# Reshaping a minibinder against N-alpha-acetyltransferase 40

A tryptophan, grouped with two phenylalanines on the target's strands, marked one end of this site on isoform 3 of eumetazoan N-alpha-acetyltransferase 40. From there a largely nonpolar surface ran along a helix to the N-terminal loop.

Target sequence: MPFVPKWTLPTGLNVSIECKRVSGLEPATVDWAFDLTKTNMQTMYEQSEWGWKDREKREEMTDDRAWYLIAWENSSVPVAFSHFRFDVECGDEVLYCYEVQLESKVRRKGLGKFLIQILQLMANSTQMKKVMLTVFKHNHGAYQFFREALQFEIDDSSPSMSGCCGEDCSYEILSRRTKFGDSHHSHAGGHCGGCCH

Starting 90-residue minibinder: EEYSEEELDELFDELVEAAEEYFDENGVEPRYLRVFYAWREVVGDITSKKQLVRSFYRLHSAILEENGLSITYEEFLEYARSKGVDVPSQ

Backbone model:
Amino acid sequence: MPFVPKWTLPTGLNVSIECKRVSGLEPATVDWAFDLTKTNMQTMYEQSEWGWKDREKREEMTDDRAWYLIAWENSSVPVAFSHFRFDVECGDEVLYCYEVQLESKVRRKGLGKFLIQILQLMANSTQMKKVMLTVFKHNHGAYQFFREALQFEIDDSSPSMSGCCGEDCSYEILSRRTKFGDSHHSHAGGHCGGCCH
Amino acid sequence: EEYSEEELDELFDELVEAAEEYFDENGVEPRYLRVFYAWREVVGDITSKKQLVRSFYRLHSAILEENGLSITYEEFLEYARSKGVDVPSQ
């Protein structure tokens, strides 16, 4: 066993967390992650200009660049995950969080927050400038979670800030800077006008 | 100056053991040790001892800051050496 899970009790929850490239996940785990995402998010996507498309979502989740944090209950049953990637946004190296999804039984126990904390810590240690994500405006719970509980800010590239998509976009781009972000110098005068995902 | 993956994994394990002791002494919860293992997966292409140690330090320091603590690189190296870890001089 190259990685022996330790018993983790952040709020009385007994989980272990592993990190793998998508190529290192068993097909059943990938299927579970996709099904959980569809269960949790399909309606949110259908209420947006994007719509829900099974094949496109699955292709996104199995892209060779995808990394996964998987939370396992008792080292055997998957209960939460995050899909993330290392990417370049407007010339900045970033950690982009594509998904954070939890089974209902493990929600509101601090696990989601800890998954994002892991991403923030890894972004810092790999000299990424920030952790970024996209959230639907109508997903009020997730928006409040990131903005208020996790102190994410609206990213300069968000449609509401940059003007790239105007006010008709159904989403915001949120971010939280690492020590390598632009905290001490003003470089914002030359805003990237073509920032898109 | 390049190290084998096996040599780097041995160094990593020693650094985690030292971090575990440091965390225990300073009241950092053991769950943060799992972050080093997640990080090791994403930096698996590092081939330099110096790069691995400095990168490990950045994560160690970030974990401490989340817990209201701090450590300089020099202090980190001194602590690691005190635990027998073969870290660079600077």
């Amino acid at each position: 066993m190259p990685f022996v899970p330790k018993w983790t009790l952040p709020t009385g929850l007994n989980v272990s967390i592993e990190c793998k490239r998508v190529s290192g996940l068993e097909p059943a785990t990938v299927d579970w992650a996709f099904d959980l995402t569809k269960t949790n998010m399909q309606t949110m996507y259908e209420q947006s200009e994007w719509g829900w498309k099974d094949r496109e979502k699955r292709e996104e989740m199995t892209d060779d660049r995808a990394w996964y944090l998987i939370a396992w209950e008792n080292s055997s049953v998957p209960v939460a995950f995050s899909h993330f990637r290392f990417d370049v946004e407007c010339g900045d190296e970033v950690l982009y969080c594509y998904e954070v999804q939890l089974e209902s039984k493990v929600r509101r126990k601090g696990l989601g927050k800890f998954l994002i904390q892991i991403l923030q810590l890894m972004a810092n240690s790999t000299q990424m400038k920030k952790v970024m994500l996209t959230v639907f405006k109508h997903n009020h719970g997730a928006y409040q979670f990131f903005r208020e509980a996790l102190q994410f800010e609206i990213d300069d590239s968000s449609p509401s800030m940059s003007g790239c998509c105007g006010e008709d976009c159904s989403y915001e781009i949120l971010s939280r800077r690492t020590k390598f972000g632009d905290s001490h110098h003003s470089h914002a005068g030359g805003h990237c006008g073509g920032c898109c995902h | 100056e390049e190290y084998s993956e096996e040599e780097l994994d041995e160094l990593f394990d020693e650094l985690v053991e030292a971090a575990e002791e440091y965390f225990d002494e300073n009241g950092v919860e053991p769950r943060y040790l799992r972050v080093f293992y997640a990080w090791r997966e994403v930096v698996g292409d590092i081939t330099s001892k110096k790069q691995l140690v400095r990168s490990f330090y950045r994560l160690h320091s970030a974990i401490l800051e989340e817990n209201g603590l701090s450590i300089t690189y020099e202090e980190f190296l001194e602590y690691a050496r005190s635990k027998g870890v073969d870290v660079p001089s600077q």

The binder laid its second helix along this surface, with its third helix alongside. Each mutant was made from, and compared with, the best design so far, called the template. All structures and changes in binding described here were predicted, and none was measured.

## Val35→Ile

Val35, in the binder's second helix, rested against Ile118 and Leu121 of the target helix. With isoleucine there, the mutant ranked lower. Ile35 kept the same partners, while binder Arg34 lost target Ser16. Perhaps the extra carbon found no room and nudged the helix.

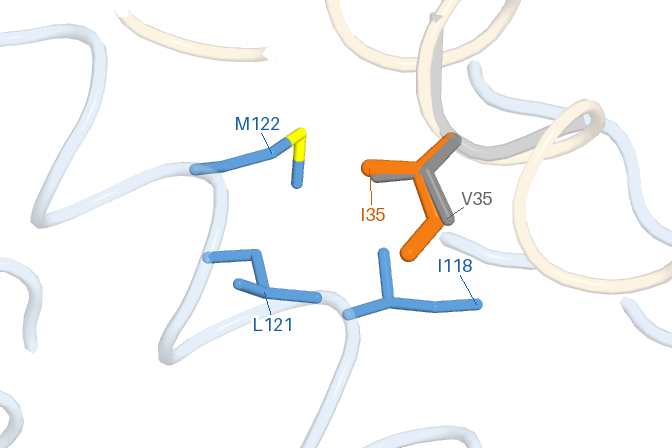
Val35→Ile beside target Ile118, Leu121 and Met122, with the old side chain gray, the new one orange and target residues blue. These views use one predicted model apiece and draw its polar contacts as dashes; some don't hold up in repeat predictions, and the text doesn't count them.

## Arg31→Leu and Glu41→Arg

Toward opposite ends of the second helix, Arg31 lay against target Phe114 and Glu41 against target Cys19. Computed binding fell steeply when both were replaced. The mutant could not be placed reliably on the target, so no contacts explained the loss, and neither replacement could be singled out.

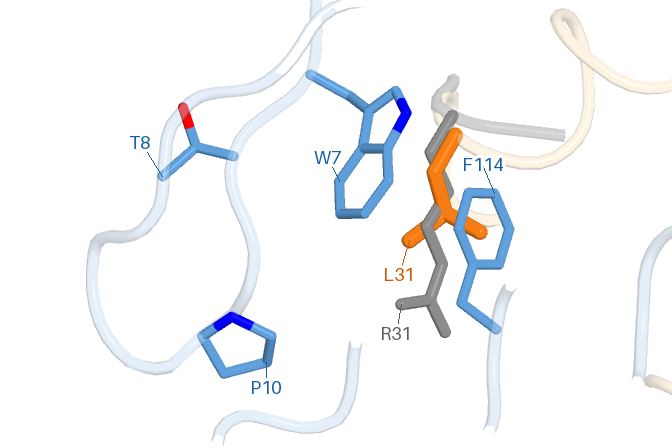
Arg31→Leu with target Trp7, Thr8, Pro10 and Phe114.

## Tyr37→Leu and Val42→Met

On the same helix, Tyr37 grazed target Phe3, while Val42 sat in the target's aromatic cluster of Trp67, Phe84 and Phe86. This mutant was a poorer predicted binder. Leu37 met target Val4, Met42 added target Met122 to the aromatics, and binder Glu66 reached target Leu121. The added contacts evidently did not mean a better fit.

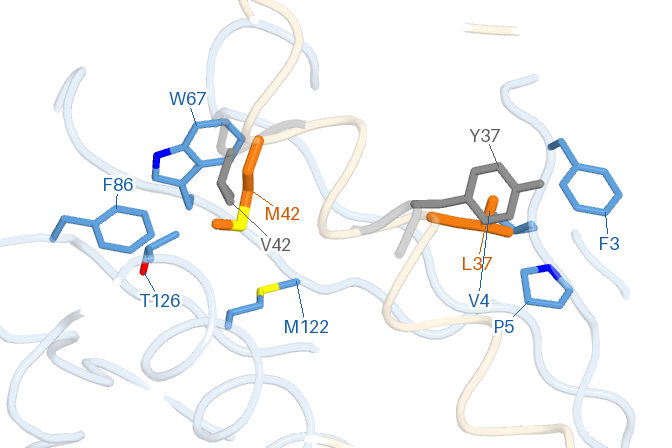
Tyr37→Leu and Val42→Met with target Phe3, Val4, Trp67, Phe86 and Met122.

## Arg34→Asn and Val42→Ile

Arg34, in the second helix, hydrogen-bonded to the backbone of target Pro5 and lay across Pro5, Lys6 and Ser16; Val42 occupied the aromatic cluster. Computed binding went up, and this mutant became the template. Asn34 kept the hydrogen bond while touching only Pro5, and Ile42 extended to target Met122. Either a less flexible hydrogen-bond donor or a fuller pocket could have helped.

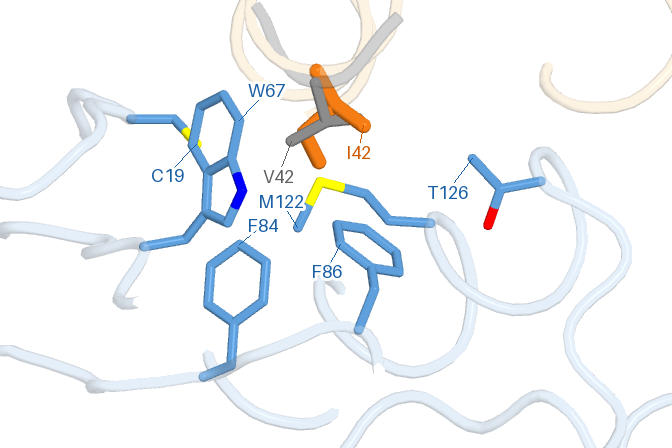
Val42→Ile among target Trp67, Phe84, Phe86 and Met122.

## Ile42→Val

This replacement restored valine where Ile42 had touched the aromatic cluster and target Met122. The ranking hardly moved, and the template kept isoleucine. Valine now reached the same partners, and binder Ala38 also met Met122. With the two branched residues interchangeable, the preceding gain probably came from Arg34→Asn.

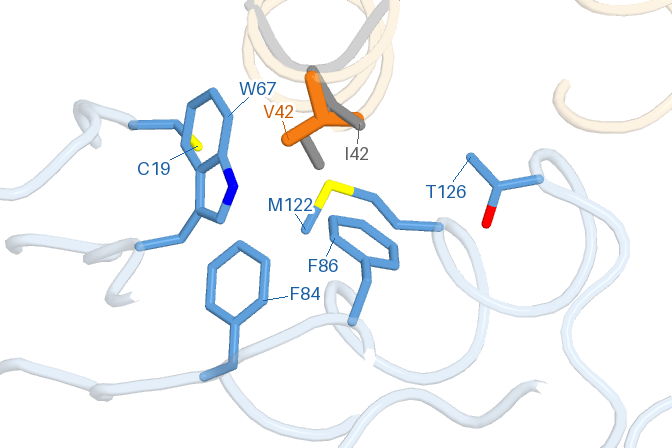
Ile42→Val with target Trp67, Phe84, Phe86 and Met122.

## Asn34→Met

Binder Asn34 touched only target Pro5, bonding to its backbone. Methionine made a better predicted binder and was carried forward. The hydrogen bond was gone, but Met34 spread across target Pro5, Lys6, Trp7, Ser16 and Ile17. Burying nonpolar surface between loop and strand seemed worth more than a polar bond that had to compete with water.

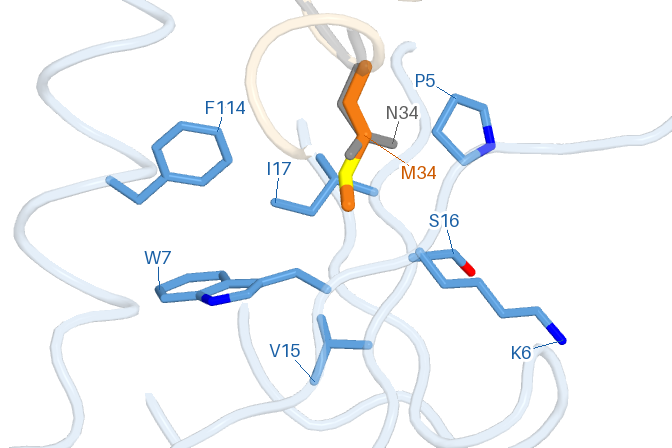
Asn34→Met with target Pro5, Lys6, Trp7, Ser16 and Ile17.

## Glu41→Leu and Leu59→Phe

Binder Glu41 contacted target Cys19, and Leu59, in the third helix, leaned on target Leu121 and Ser125. The double mutant ranked far lower. Leu41 shifted to target Trp67, and Phe59 kept only Ser125. Despite some gains elsewhere, binder Met34 lost target Lys6 and Trp7, and binder Ile42 lost target Met122. The bulky ring may have tilted the binder, though its effect was not separated from that of Leu41.

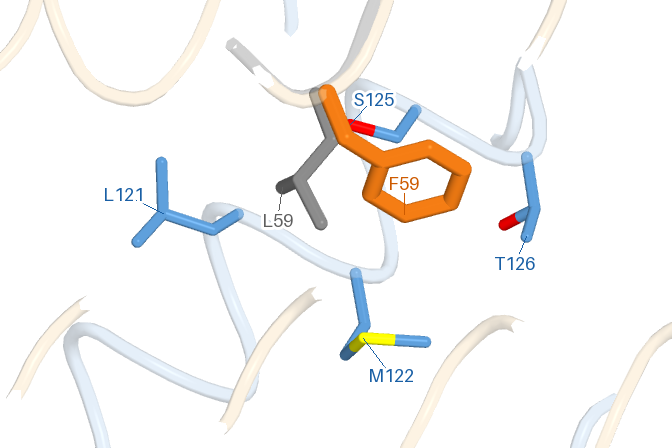
Leu59→Phe with target Leu121, Met122, Ser125 and Thr126.

## Arg31→Met and Ile42→Met

In this template, Arg31 lay against target Trp7 and Phe114, and Ile42 touched target Cys19, Met122 and the aromatic cluster. Methionine at both positions sent computed binding sharply down. Met31 kept both rings, Met42 lost Cys19, and binder Met34 traded target Lys6 for Phe114. These small shifts hardly explained so large a drop; the lost charge at 31 or the lost branching at 42 may have mattered.

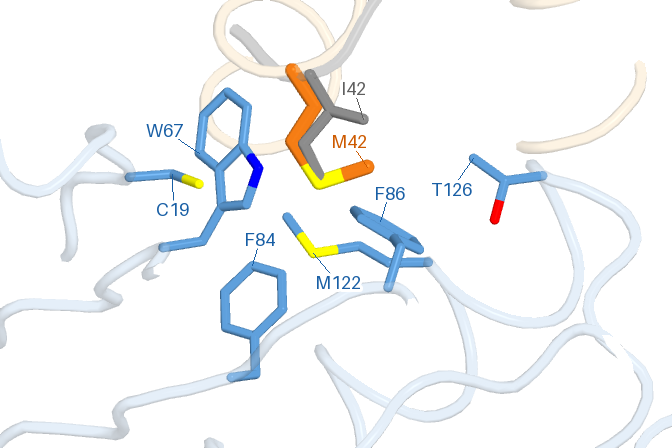
Ile42→Met with target Cys19, Trp67, Phe84, Phe86 and Met122.

## Arg31→Glu and Glu41→Leu

These replacements reversed the charge of binder Arg31, next to target Trp7 and Phe114, and removed that of Glu41, next to target Cys19. The result was a much poorer predicted binder. Both positions kept their partners and Leu41 added target Trp67, but binder Leu33 and Met34 lost target Pro5 and Lys6, respectively. Aromatic faces generally favor cations over carboxylates, which made Glu31 a suspect, although Leu41 had also appeared in an earlier steep loss.

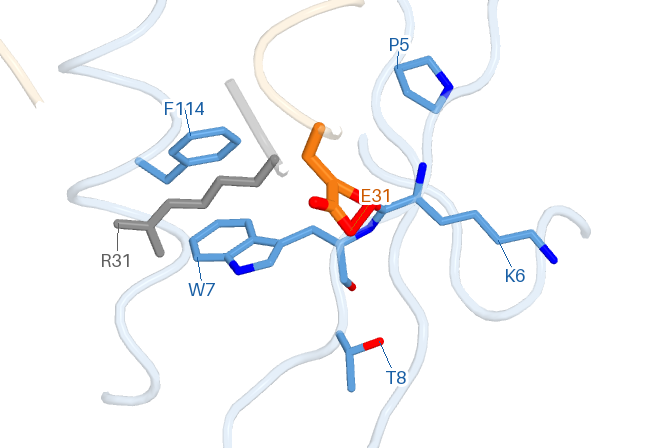
Arg31→Glu with target Pro5, Lys6, Trp7 and Phe114.

## Arg58→Lys and Glu66→Asn

On the binder's third helix, Arg58 brushed target Gln127, and Glu66 brushed target Leu121 and Arg176. Computed binding was essentially unchanged, and the template stood. Lys58 stayed near Gln127, while Asn66 lightly touched target Gln117 and Leu121. Such glancing contacts probably contributed little.

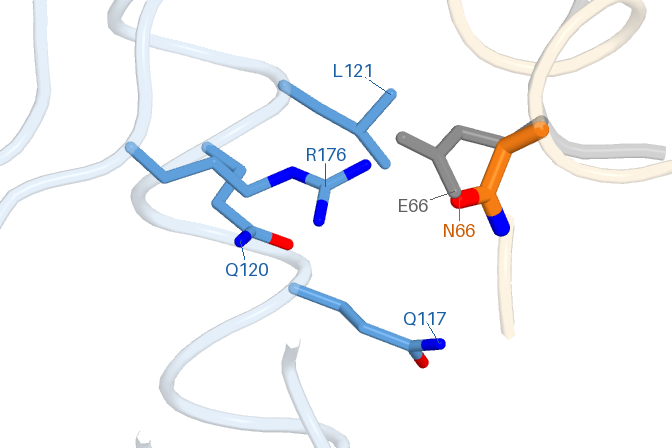
Glu66→Asn with target Gln117, Gln120, Leu121 and Arg176.

## Tyr37→Leu

Binder Tyr37, by now resting on target Pro5, was this time replaced alone. The mutant ranked level with the template and was not kept. Leucine also rested on Pro5, so the ring seemed dispensable. That pointed to Val42→Met as the cause of the loss when the two were paired, although the template had since changed.

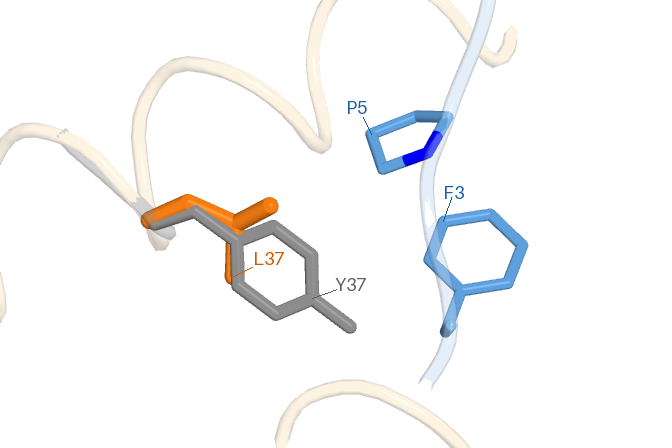
Tyr37→Leu beside target Phe3 and Pro5.

## Ala38→Val

Ala38, midway along the second helix, only just reached target Cys19, Leu69 and Met122. The valine mutant ranked higher and became the template. Val38 settled against those residues and target Ile118. Binder Trp39 and Leu59 gained target Met122, while binder Tyr32 and Leu59 let go of target Leu121, and Leu59 of Ser125 too. Valine's extra methyl groups most likely filled a nonpolar hollow between the target's strands and helix.

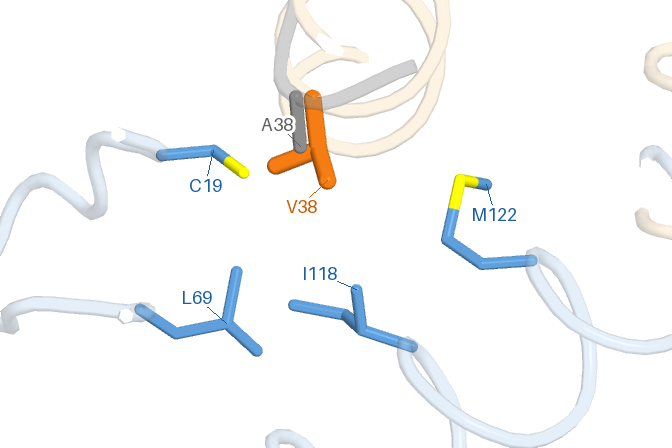
Ala38→Val with target Cys19, Leu69, Ile118 and Met122.

## Tyr37→Phe

In the new template, Tyr37 hydrogen-bonded to the backbone of target Phe3 and lay on Pro5. Removing its hydroxyl left computed binding about where it was, and tyrosine stayed. Phe37 lost the bond but kept Pro5, suggesting that this bond offered little over one to water.

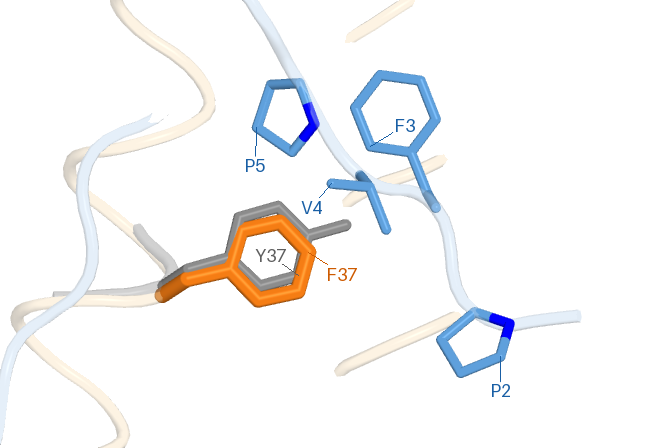
Tyr37→Phe with target Pro2, Phe3, Val4 and Pro5.

## Asp9→Lys

Asp9, in the binder's first helix, had no lasting contact with the target. Reversing its charge made neither a better nor a poorer predicted binder, so the template was retained. Lys9 found no steady partner either, as expected outside the interface.

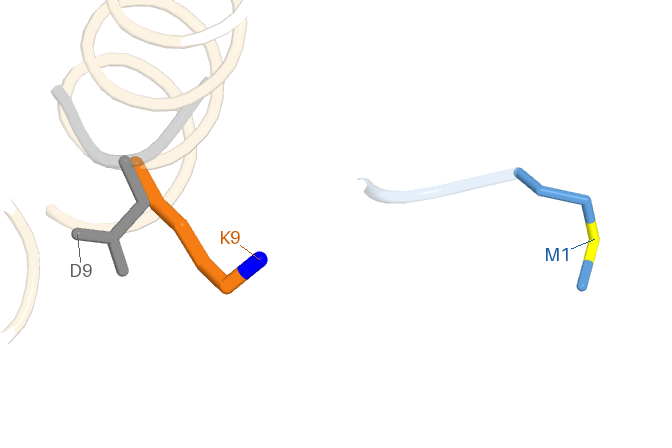
Asp9→Lys with target Met1.

## Arg31→Pro

Binder Arg31, still against target Trp7 and Phe114, was now replaced on its own. Computed binding went down. Pro31 touched both rings, so contact alone was apparently insufficient. A cation–π attraction to arginine would fit the losses in every mutant that removed it, although the others carried second replacements and proline could also have disturbed the helix.

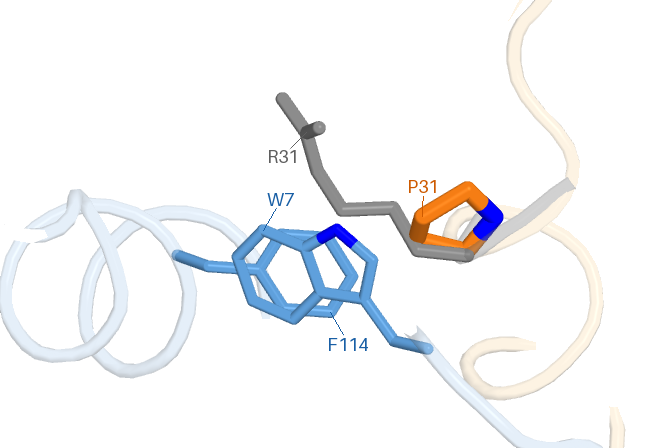
Arg31→Pro beside target Trp7 and Phe114.

## Met34→Ile

Binder Met34 spanned target Pro5, Lys6, Trp7, Ser16 and Ile17. With isoleucine the design ranked about the same, and methionine remained. Ile34 touched only Pro5 and Ile17, while binder Tyr37 settled onto target Phe3. Nonpolar contact with Pro5 and Ile17 may have been what counted, since neither arginine nor asparagine had reached Ile17.

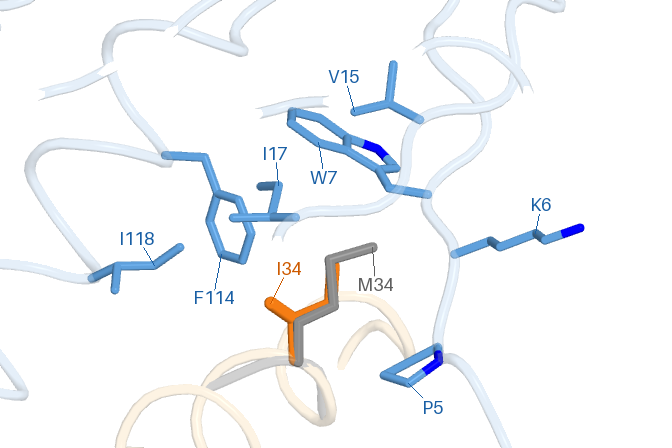
Met34→Ile with target Pro5, Lys6, Trp7 and Ile17.

## Asp13→Ile

Asp13, in the binder's first helix, skimmed target Pro2. No clear change in computed binding followed, and the replacement was not adopted. Ile13 made no persistent target contact, so the original touch had probably been incidental.

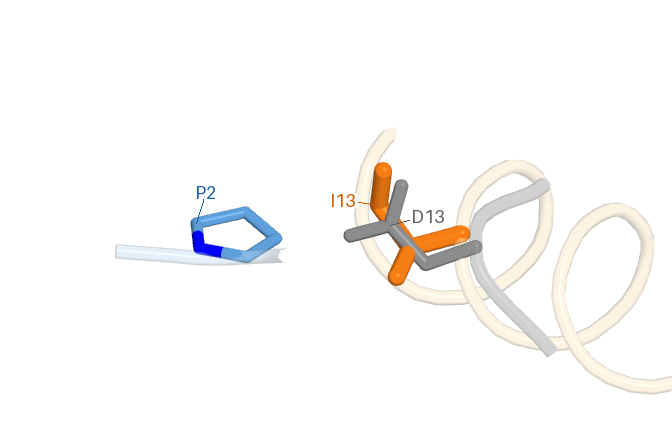
Asp13→Ile with target Pro2.

## The final design and what the predictions favored

The best design was the template established by Ala38→Val. It differed from the start by Arg34→Met, Ala38→Val and Val42→Ile, ranked far higher, and had an interface that was modelled with confidence.

Final sequence: EEYSEEELDELFDELVEAAEEYFDENGVEPRYLMVFYVWREIVGDITSKKQLVRSFYRLHSAILEENGLSITYEEFLEYARSKGVDVPSQ

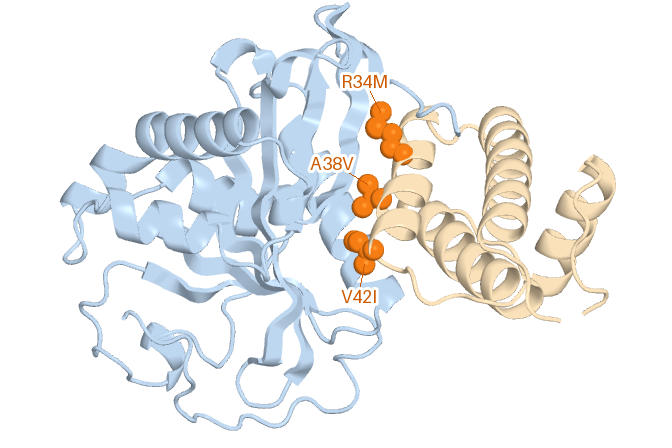
The final complex, with the target pale blue, the binder pale orange and the side chains that differ from the start as orange spheres.

The predictions favored a second helix with closely fitted nonpolar side chains. The clearest gains came at binder position 34, where methionine or isoleucine bridged target Pro5 and Ile17, and at 38, where valine met target Cys19, Leu69, Ile118 and Met122. Position 42 accepted valine or isoleucine in the aromatic cluster, 35 preferred valine against the target helix, and 31 did best with arginine beside target Trp7 and Phe114. Positions 9, 13, 37, 58 and 66 tolerated the replacements tried.

The predictions argued against enlarging binder Val35 to isoleucine, removing Arg31 and, less directly, putting methionine at 42. Replacements of binder Glu41 and Leu59 appeared only in double mutants that ranked far lower, so keeping both was the cautious choice. Overall, computed binding rewarded snug nonpolar packing more than hydrogen bonds to the target's N-terminal loop.